Researcher: What surface does this 92-residue minibinder cover on its target, a caspase family p20 domain-containing protein from Rhipicephalus?

Target: MRIFAGRPAPNYPVLPTALEDEEYRMTHPKRGKCVIFNNRFFAPHTKLSERRGTDLDADNLYYRFCGLGFESVIHHNFSRKEMLEELERLGQQNYQDDDCFVCCILTHGDRDVLYATDGKFPVDSVMDPFRGDVCPTLLGKPKLFFIQAACQ

Starting binder: MDSDDEDEEAARYIKELKRLMERLKSADSEEKTRLIEEMLKVAMKLSALKGIIVIFFDAKGGAYISFDDGKDRKIGSSSAKGDFIEDHLPIK

The predicted pose of the binder on its target:
């Protein structure tokens, strides 16, 4: 367990953080989406090791972003094709009613290259579908990408 | 708030993120959870000013912050990224 310690199931707290969080400047009906790509197992030809502990880290991120008001989802062990197609699909969505967008990626990689379960792709492929010329309903809205390539 | 004030505010958030990432190096599991939560809140504030924020933790224990102001990707998708913060002393 790397990023988040396991926590008891919450009794649906408003926010788990302190009262000083009043500065979230939300001007739209929805907080936004949080999409988590969680890759634990990799095809043998990649020679990449199993990322033990990543499932708990993904669940902890899911819980945290739900507590912050996000509509959150976890995608487990996507192939390169599946990841790129899902990112493209997400970039084509209508975010008119959303304040921001969050994407978390827990996988193998470095600053230039990330791995899906069966192959690699450029880190920029993650952000490109959400840039303003591609996804105009997110233009001028916060877009946070949290990428963890560290092995435990 | 004019653009100079936004730049100063963004610099404060970047400094706070770096401080939190430095603390992560020696944190136990409970403190790591709290620190990550604080980092996400600060990152959201920074992202409100700069558009795209990338927080990257690499396999060697390094941690990096970069941003792209979300401007005009057509004019220089490789060179028109906003001020890319390369001041990324890895957190070891």
């Amino acid at each position: 367990m790397r990023i988040f310690a396991g926590r008891p199931a919450p009794n649906y707290p408003v926010l788990p953080t302190a009262l000083e969080d009043e500065e979230y400047r939300m001007t739209h009906p929805k907080r936004g989406k949080c999409v988590i790509f969680n890759n634990r197992f990799f095809a043998p030809h990649t020679k990449l090791s199993e990322r033990r502990g990543t499932d708990l880290d993904a669940d902890n991120l899911y819980y945290r972003f739900c507590g912050l008001g996000f509509e959150s989802v976890i995608h487990h062990n996507f192939s390169r094709k599946e990841m790129l197609e899902e990112l493209e699909r997400l970039g084509q969505q209508n975010y008119q009613d959303d304040d921001c967008f969050v994407c978390c990626i827990l996988t193998h990689g470095d600053r230039d290259v990330l791995y899906a379960t069966d192959g690699k792709f450029p880190v920029d492929s993650v952000m490109d579908p959400f840039r303003g010329d591609v996804c105009p309903t997110l233009l001028g809205k916060p877009k946070l990408f949290f990428i963890q390539a560290a092995c435990q | 708030m004019d653009s100079d004030d936004e730049d100063e505010e963004a610099a404060r958030y970047i400094k706070e993120l770096k401080r939190l990432m430095e603390r992560l190096k020696s944190a136990d599991s409970e403190e790591k959870t709290r620190l990550i939560e604080e980092m996400l809140k600060v990152a959201m504030k920074l992202s409100a000013l700069k558009g795209i924020i990338v927080i990257f933790f690499d396999a060697k224990g390094g941690a990096y912050i970069s941003f792209d102001d979300g401007k005009d990707r057509k004019i220089g998708s490789s060179s028109a990224k906003g001020d890319f913060i390369e001041d990324h002393l890895p957190i070891k």

Modeller: It covers an exposed strand edge and the hydrophobic surfaces on either side. The binder's first strand, Ile52 to Phe57, pairs with the target's backbone from Lys143 to Ala149. Its second helix lies over target Phe65, Leu144 and Phe146 and forms a salt bridge with target Arg64. All the structures and binding effects we discuss are computed, and none is measured.

Researcher: Is the K41H+S47L variant going to bind the target worse?

Modeller: Yes, it is predicted to be far worse, so the starting design stays. In the second helix, binder Lys41 has no stable contact, while Ser47 sits against target Pro142 and hydrogen-bonds to the Lys143 backbone. The variant cannot be placed reliably on the target. Leucine may be too bulky there, though the two mutations are not separated.

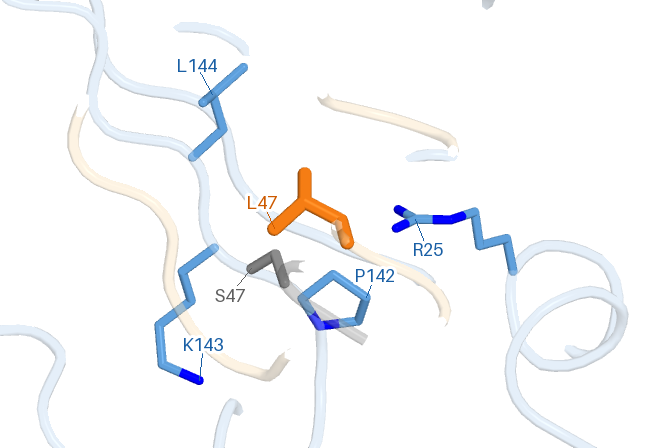
S47L, with the old side chain gray, the new one orange, and target residues including Pro142, Lys143 and Leu144 blue. Only one of the repeated predictions is pictured each time, with dashes for its possible hydrogen bonds; the description keeps to bonds found in a majority of the models.

Researcher: What happens to affinity when F56L is introduced?

Modeller: Predicted affinity holds steady, and the mutation is not kept. On the binder's first strand, leucine retains phenylalanine's contacts with target Asp110, Arg111 and Ile147 but loses Ala149. The aromatic ring appears dispensable.

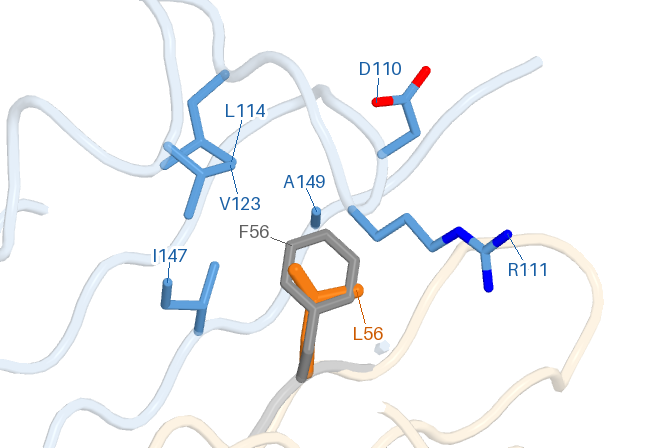
F56L beside target Asp110, Arg111, Ile147 and Ala149.

Researcher: Is A59L predicted to be the better binder?

Modeller: No, it is predicted to be comparable, so alanine stays. This binder loop residue goes from grazing target Ala149 through Cys151 to resting against Asp110. The binder shifts, gaining hydrogen bonds to target Asp57 and Asn60 and losing others to Lys143, changes that may cancel.

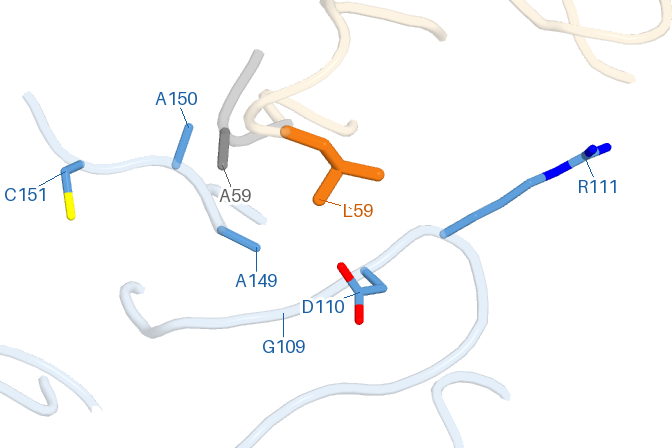
A59L beside target Asp110, Ala149, Ala150 and Cys151.

Researcher: Does G51Y enhance binding?

Modeller: No, it reduces predicted binding and is dropped. Binder Gly51, just before the first strand, makes a backbone hydrogen bond with target Lys143, whereas tyrosine finds no lasting contact. Glycine's flexibility may let this loop approach the strand edge.

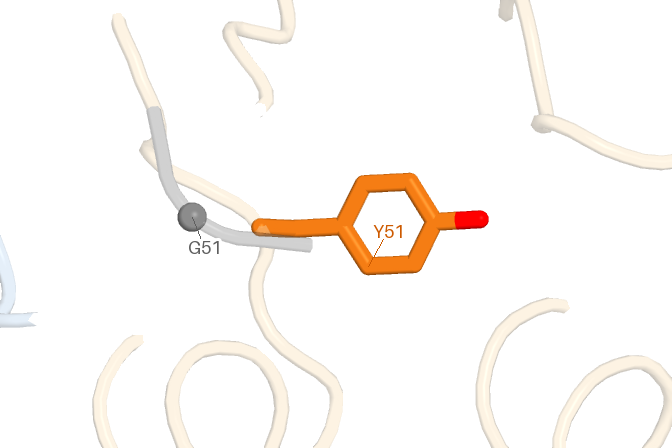
G51Y, with the old binder laid onto the new pose and no target residue close enough to draw.

Researcher: Would you keep F56K+R73G or drop it?

Modeller: Drop it; modelled binding suffers. Binder Lys56 hydrogen-bonds to the backbone of target Asp110 and Arg111, but loses Ala149 and brings a charge near hydrophobic Val123 and Ile147. Binder position 73 has little contact either way, though glycine could loosen the third strand. Either mutation might be responsible.

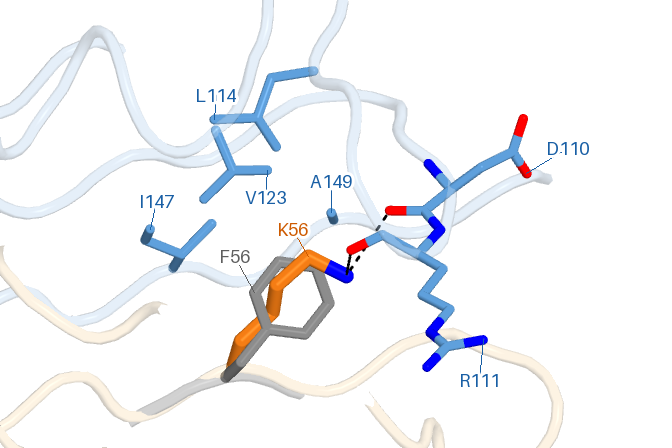
F56K beside target Asp110, Arg111, Val123 and Ile147.

Researcher: Is L40W+Y64W going to bind worse?

Modeller: No, about equally in the prediction, and neither is kept. At binder helix position 40, tryptophan retains target Phe65 and trades Phe146 for Leu68, Phe70 and Leu144. Binder position 64 meets target Arg111 with either ring. The added bulk brings no net gain.

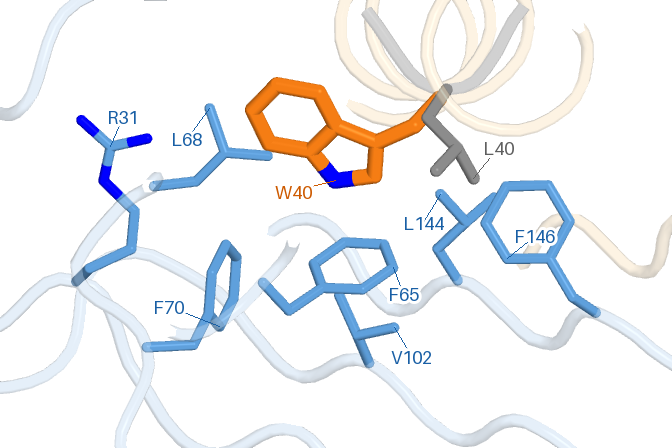
L40W among target Phe65, Leu68, Phe70, Leu144 and Phe146.

Researcher: What happens to affinity with M44L?

Modeller: Predicted affinity rises, making this the best design so far. The binder's helix residue keeps target Leu144 and exchanges Cys100 for Phe70. Branched, less flexible leucine may fit this hydrophobic patch better than methionine. As the pose adjusts, binder Asp72 also gains a salt bridge with target Lys143.

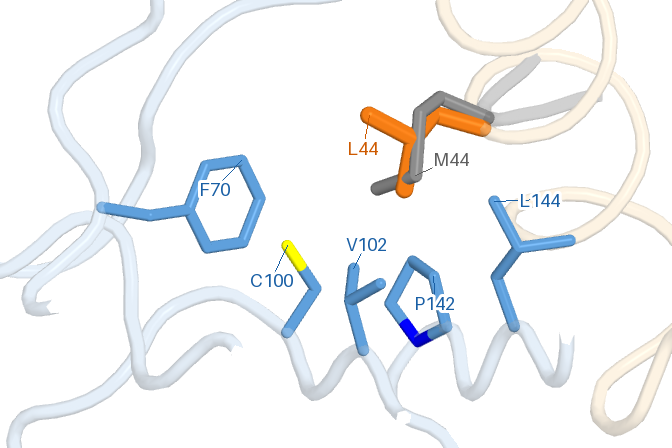
M44L beside target Phe70, Cys100 and Leu144.

Researcher: With M44L carried forward, is S29V+E37Y predicted to be better?

Modeller: No, predicted worse, so both are discarded. Binder position 29 has no stable contact before or after. Further along the helix, Tyr37 lies against target Arg64 and Leu68 but cannot form glutamate's salt bridge with Arg64. That lost charge pairing is a plausible cause, though it is not isolated.

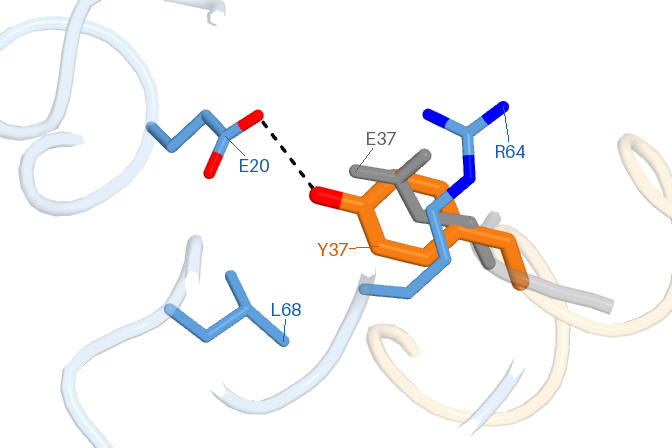
E37Y beside target Arg64 and Leu68.

Researcher: Does Y13L+S47Q enhance binding?

Modeller: No, it greatly reduces computed binding and is dropped. Binder position 13, in the first helix, makes no regular contact with either side chain. Binder Gln47 still meets target Pro142, but both it and binder Gly51 lack the earlier hydrogen bonds to target Lys143. As with leucine, I suspect crowding at position 47, although Y13L could affect the fold.

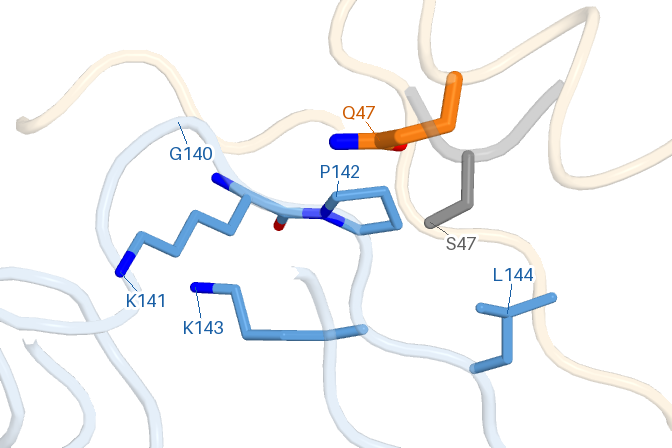
S47Q beside target Pro142, Lys143 and Leu144.

Researcher: Would you keep F57T or drop it?

Modeller: Drop it; predicted binding suffers. Threonine preserves the binder strand's backbone hydrogen bonds to target Ile147 and Ala149, but loses the ring's contacts with Phe146 and Gln148. Backbone pairing apparently cannot replace that broad side-chain coverage.

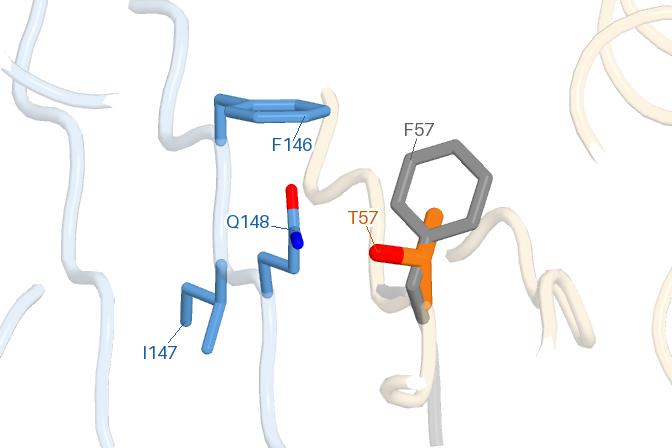
F57T beside target Phe146, Ile147 and Gln148.

Researcher: Is V54I going to bind worse?

Modeller: Yes, it is expected to bind worse, so valine stays. Binder Val54 nestles against target Met127 and Phe145, while isoleucine only brushes Phe145. The binder shifts, and its Leu44 loses target Phe70 and Leu144. This strand position seems to lack room for even one extra carbon.

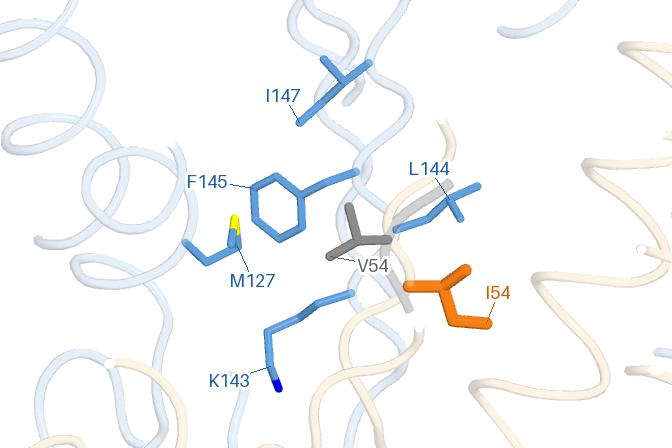
V54I beside target Met127 and Phe145.

Researcher: What happens to affinity with I52V+F57T?

Modeller: Predicted affinity falls sharply, and the pair is rejected. Binder Ile52 reaches target Arg131, Lys143 and Phe145, whereas the shorter valine merely skims Pro142 and Lys143. Binder Thr57 again loses the ring contacts, and now the backbone bond to target Ala149 too. The drop exceeds that of F57T alone, suggesting that trimming the strand's other end adds harm.

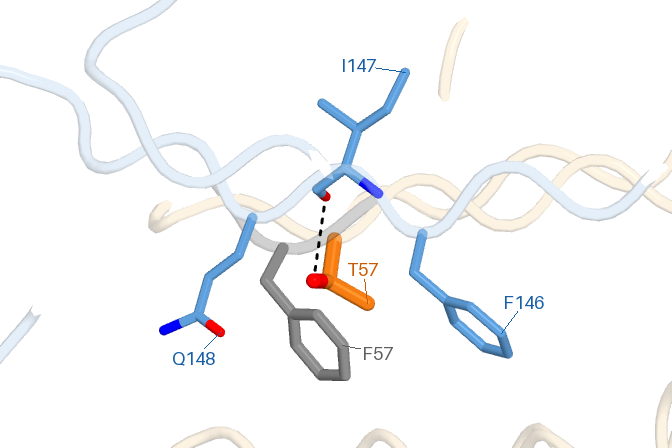
F57T with target Phe146, Ile147 and Gln148.

Researcher: Is E9L+I53V predicted to be the better binder?

Modeller: Yes, predicted better, and both join M44L in the best design so far. Binder position 9, in the first helix, has no persistent contact either way. Binder Val53 keeps isoleucine's backbone bonds to target Lys143 and Phe145 and its contact with Leu144, while binder Asp72 loses its salt bridge. These contacts do not explain the gain or say which mutation supplies it.

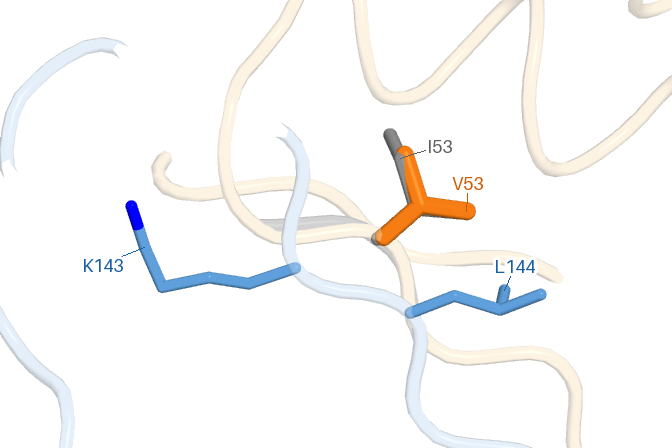
I53V beside target Lys143 and Leu144.

Researcher: Does F57T enhance binding on this new background?

Modeller: No, it reduces predicted binding severely, so phenylalanine stays. Contacts with target Phe146 and Gln148 vanish again, although strand pairing survives and binder Ala59 adds a backbone bond to target Ala149. This round strengthens the case that the side chain matters.

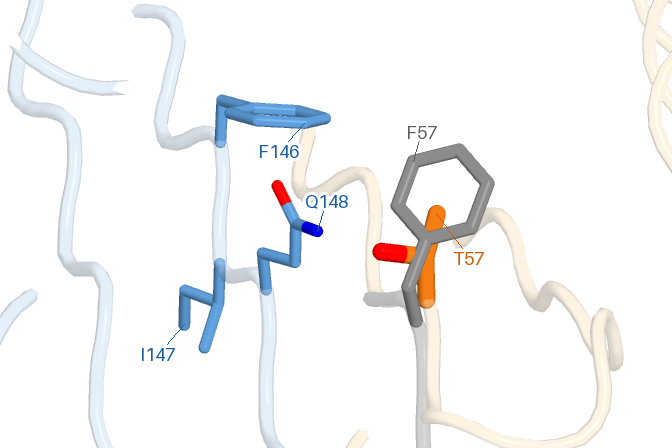
F57T next to target Phe146, Ile147 and Gln148.

Researcher: Would you keep I55H+P90Q or drop it?

Modeller: Drop it; modelled binding suffers badly. Binder Ile55 touches target Phe146 and pairs with the backbone of Phe145 and Ile147. Histidine loses those bonds and instead meets target Met127 and Phe145, suggesting that a polar ring disrupts the strand's alignment. Binder loop position 90 has no stable contact in either form, but its contribution cannot be excluded.

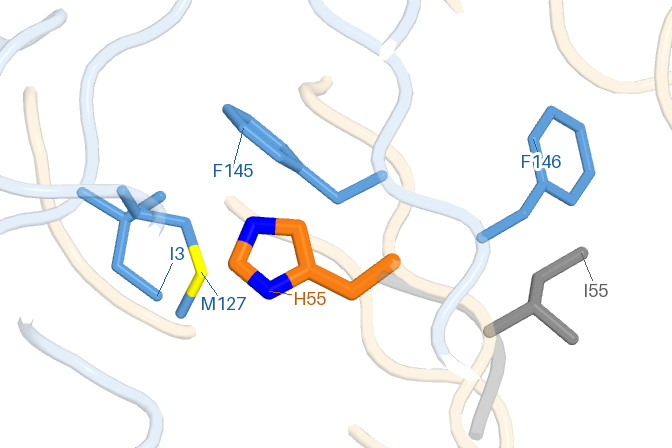
I55H beside target Met127, Phe145 and Phe146.

Researcher: Is F56L+A59R going to bind worse?

Modeller: No, it is predicted to bind about equally, and is not adopted. Binder Leu56 keeps target Arg111 and Ile147, trading Asp110, Leu114 and Ala149 for Val123. Binder Arg59 reaches target His108 and forms backbone bonds with Gly109 and Ala149, while binder Ser47 loses its hydrogen bond. Gains and losses may balance.

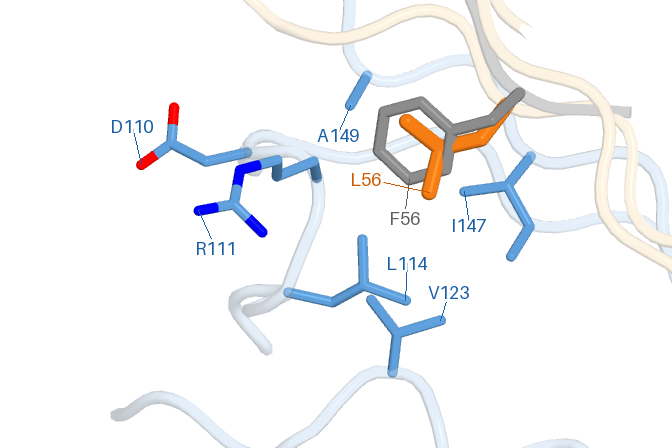
F56L beside target Arg111, Leu114, Val123 and Ile147.

Researcher: What happens to affinity when T33M+S47A is introduced?

Modeller: Predicted affinity rises, and both helix mutations are kept. Binder Met33 retains threonine's contact with target Arg64 and extends to Asn60. Binder Ala47 stays against target Pro142 without serine's hydrogen bond to Lys143, suggesting that small size matters more than that bond. Both new residues also favor helices, but neither can take the credit alone.

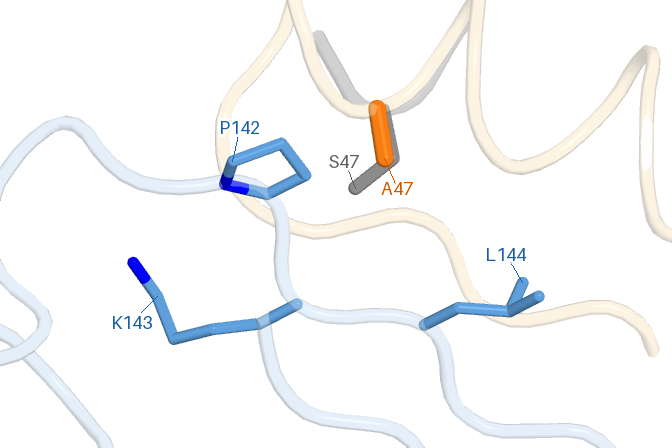
S47A beside target Pro142, Lys143 and Leu144.

Researcher: Is K41E+D87E predicted to be better?

Modeller: No, predicted comparable, so neither is carried forward. Binder helix position 41 exchanges contact with target Leu68 for a salt bridge with Arg64, while binder Met33 loses that arginine, perhaps offsetting the benefit. Binder loop position 87 makes no lasting contact with either side chain.

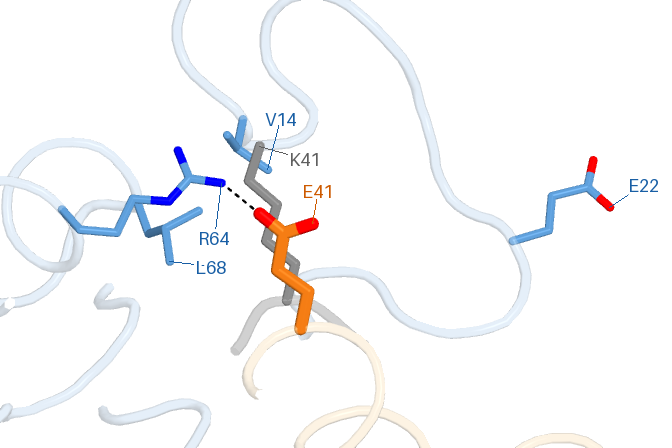
K41E beside target Arg64 and Leu68.

Researcher: Which design is best overall?

Modeller: The one carrying E9L+T33M+M44L+S47A+I53V. It is predicted to bind far better than the start, with a confidently modelled interface.

Its sequence is: MDSDDEDELAARYIKELKRLMERLKSADSEEKMRLIEEMLKVALKLAALKGIVVIFFDAKGGAYISFDDGKDRKIGSSSAKGDFIEDHLPIK

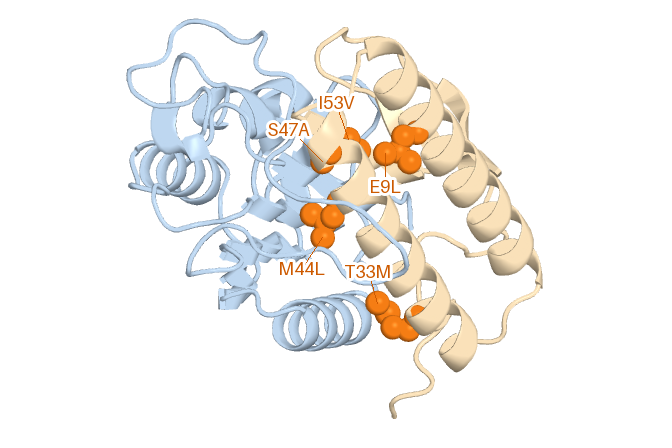
The whole final complex, with the target pale blue, the binder pale orange and side chains that differ from the start as orange spheres.

Researcher: What does this target want from a binder?

Modeller: The predictions favor a hydrophobic strand paired with target Lys143 to Ala149 through the backbone of binder positions 53, 55 and 57. Side-chain fit matters along it: the favored binder has flexible Gly51 leading in, isoleucine at 52 and 55, compact valine at 54, and a phenylalanine at 57 covering target Phe146 and Gln148. Binder position 53 accepts valine or isoleucine, and 56 accepts phenylalanine or leucine.

On the binder's second helix, they favor leucine at 44 against target Phe70 and Leu144. With less certainty, because these mutations come in pairs, they favor methionine at 33, an acidic residue at 37 facing target Arg64, a hydrophobic one at 40 and a small one at 47.

They argue against enlarging binder position 51 or 54 and against replacing the ring at 57 with threonine. More tentatively, they disfavor bulk at 47, a shorter side chain at 52, and polar or charged residues at 55 and 56. Extra contacts alone do not ensure better predicted binding, particularly when the strand pairing is disturbed.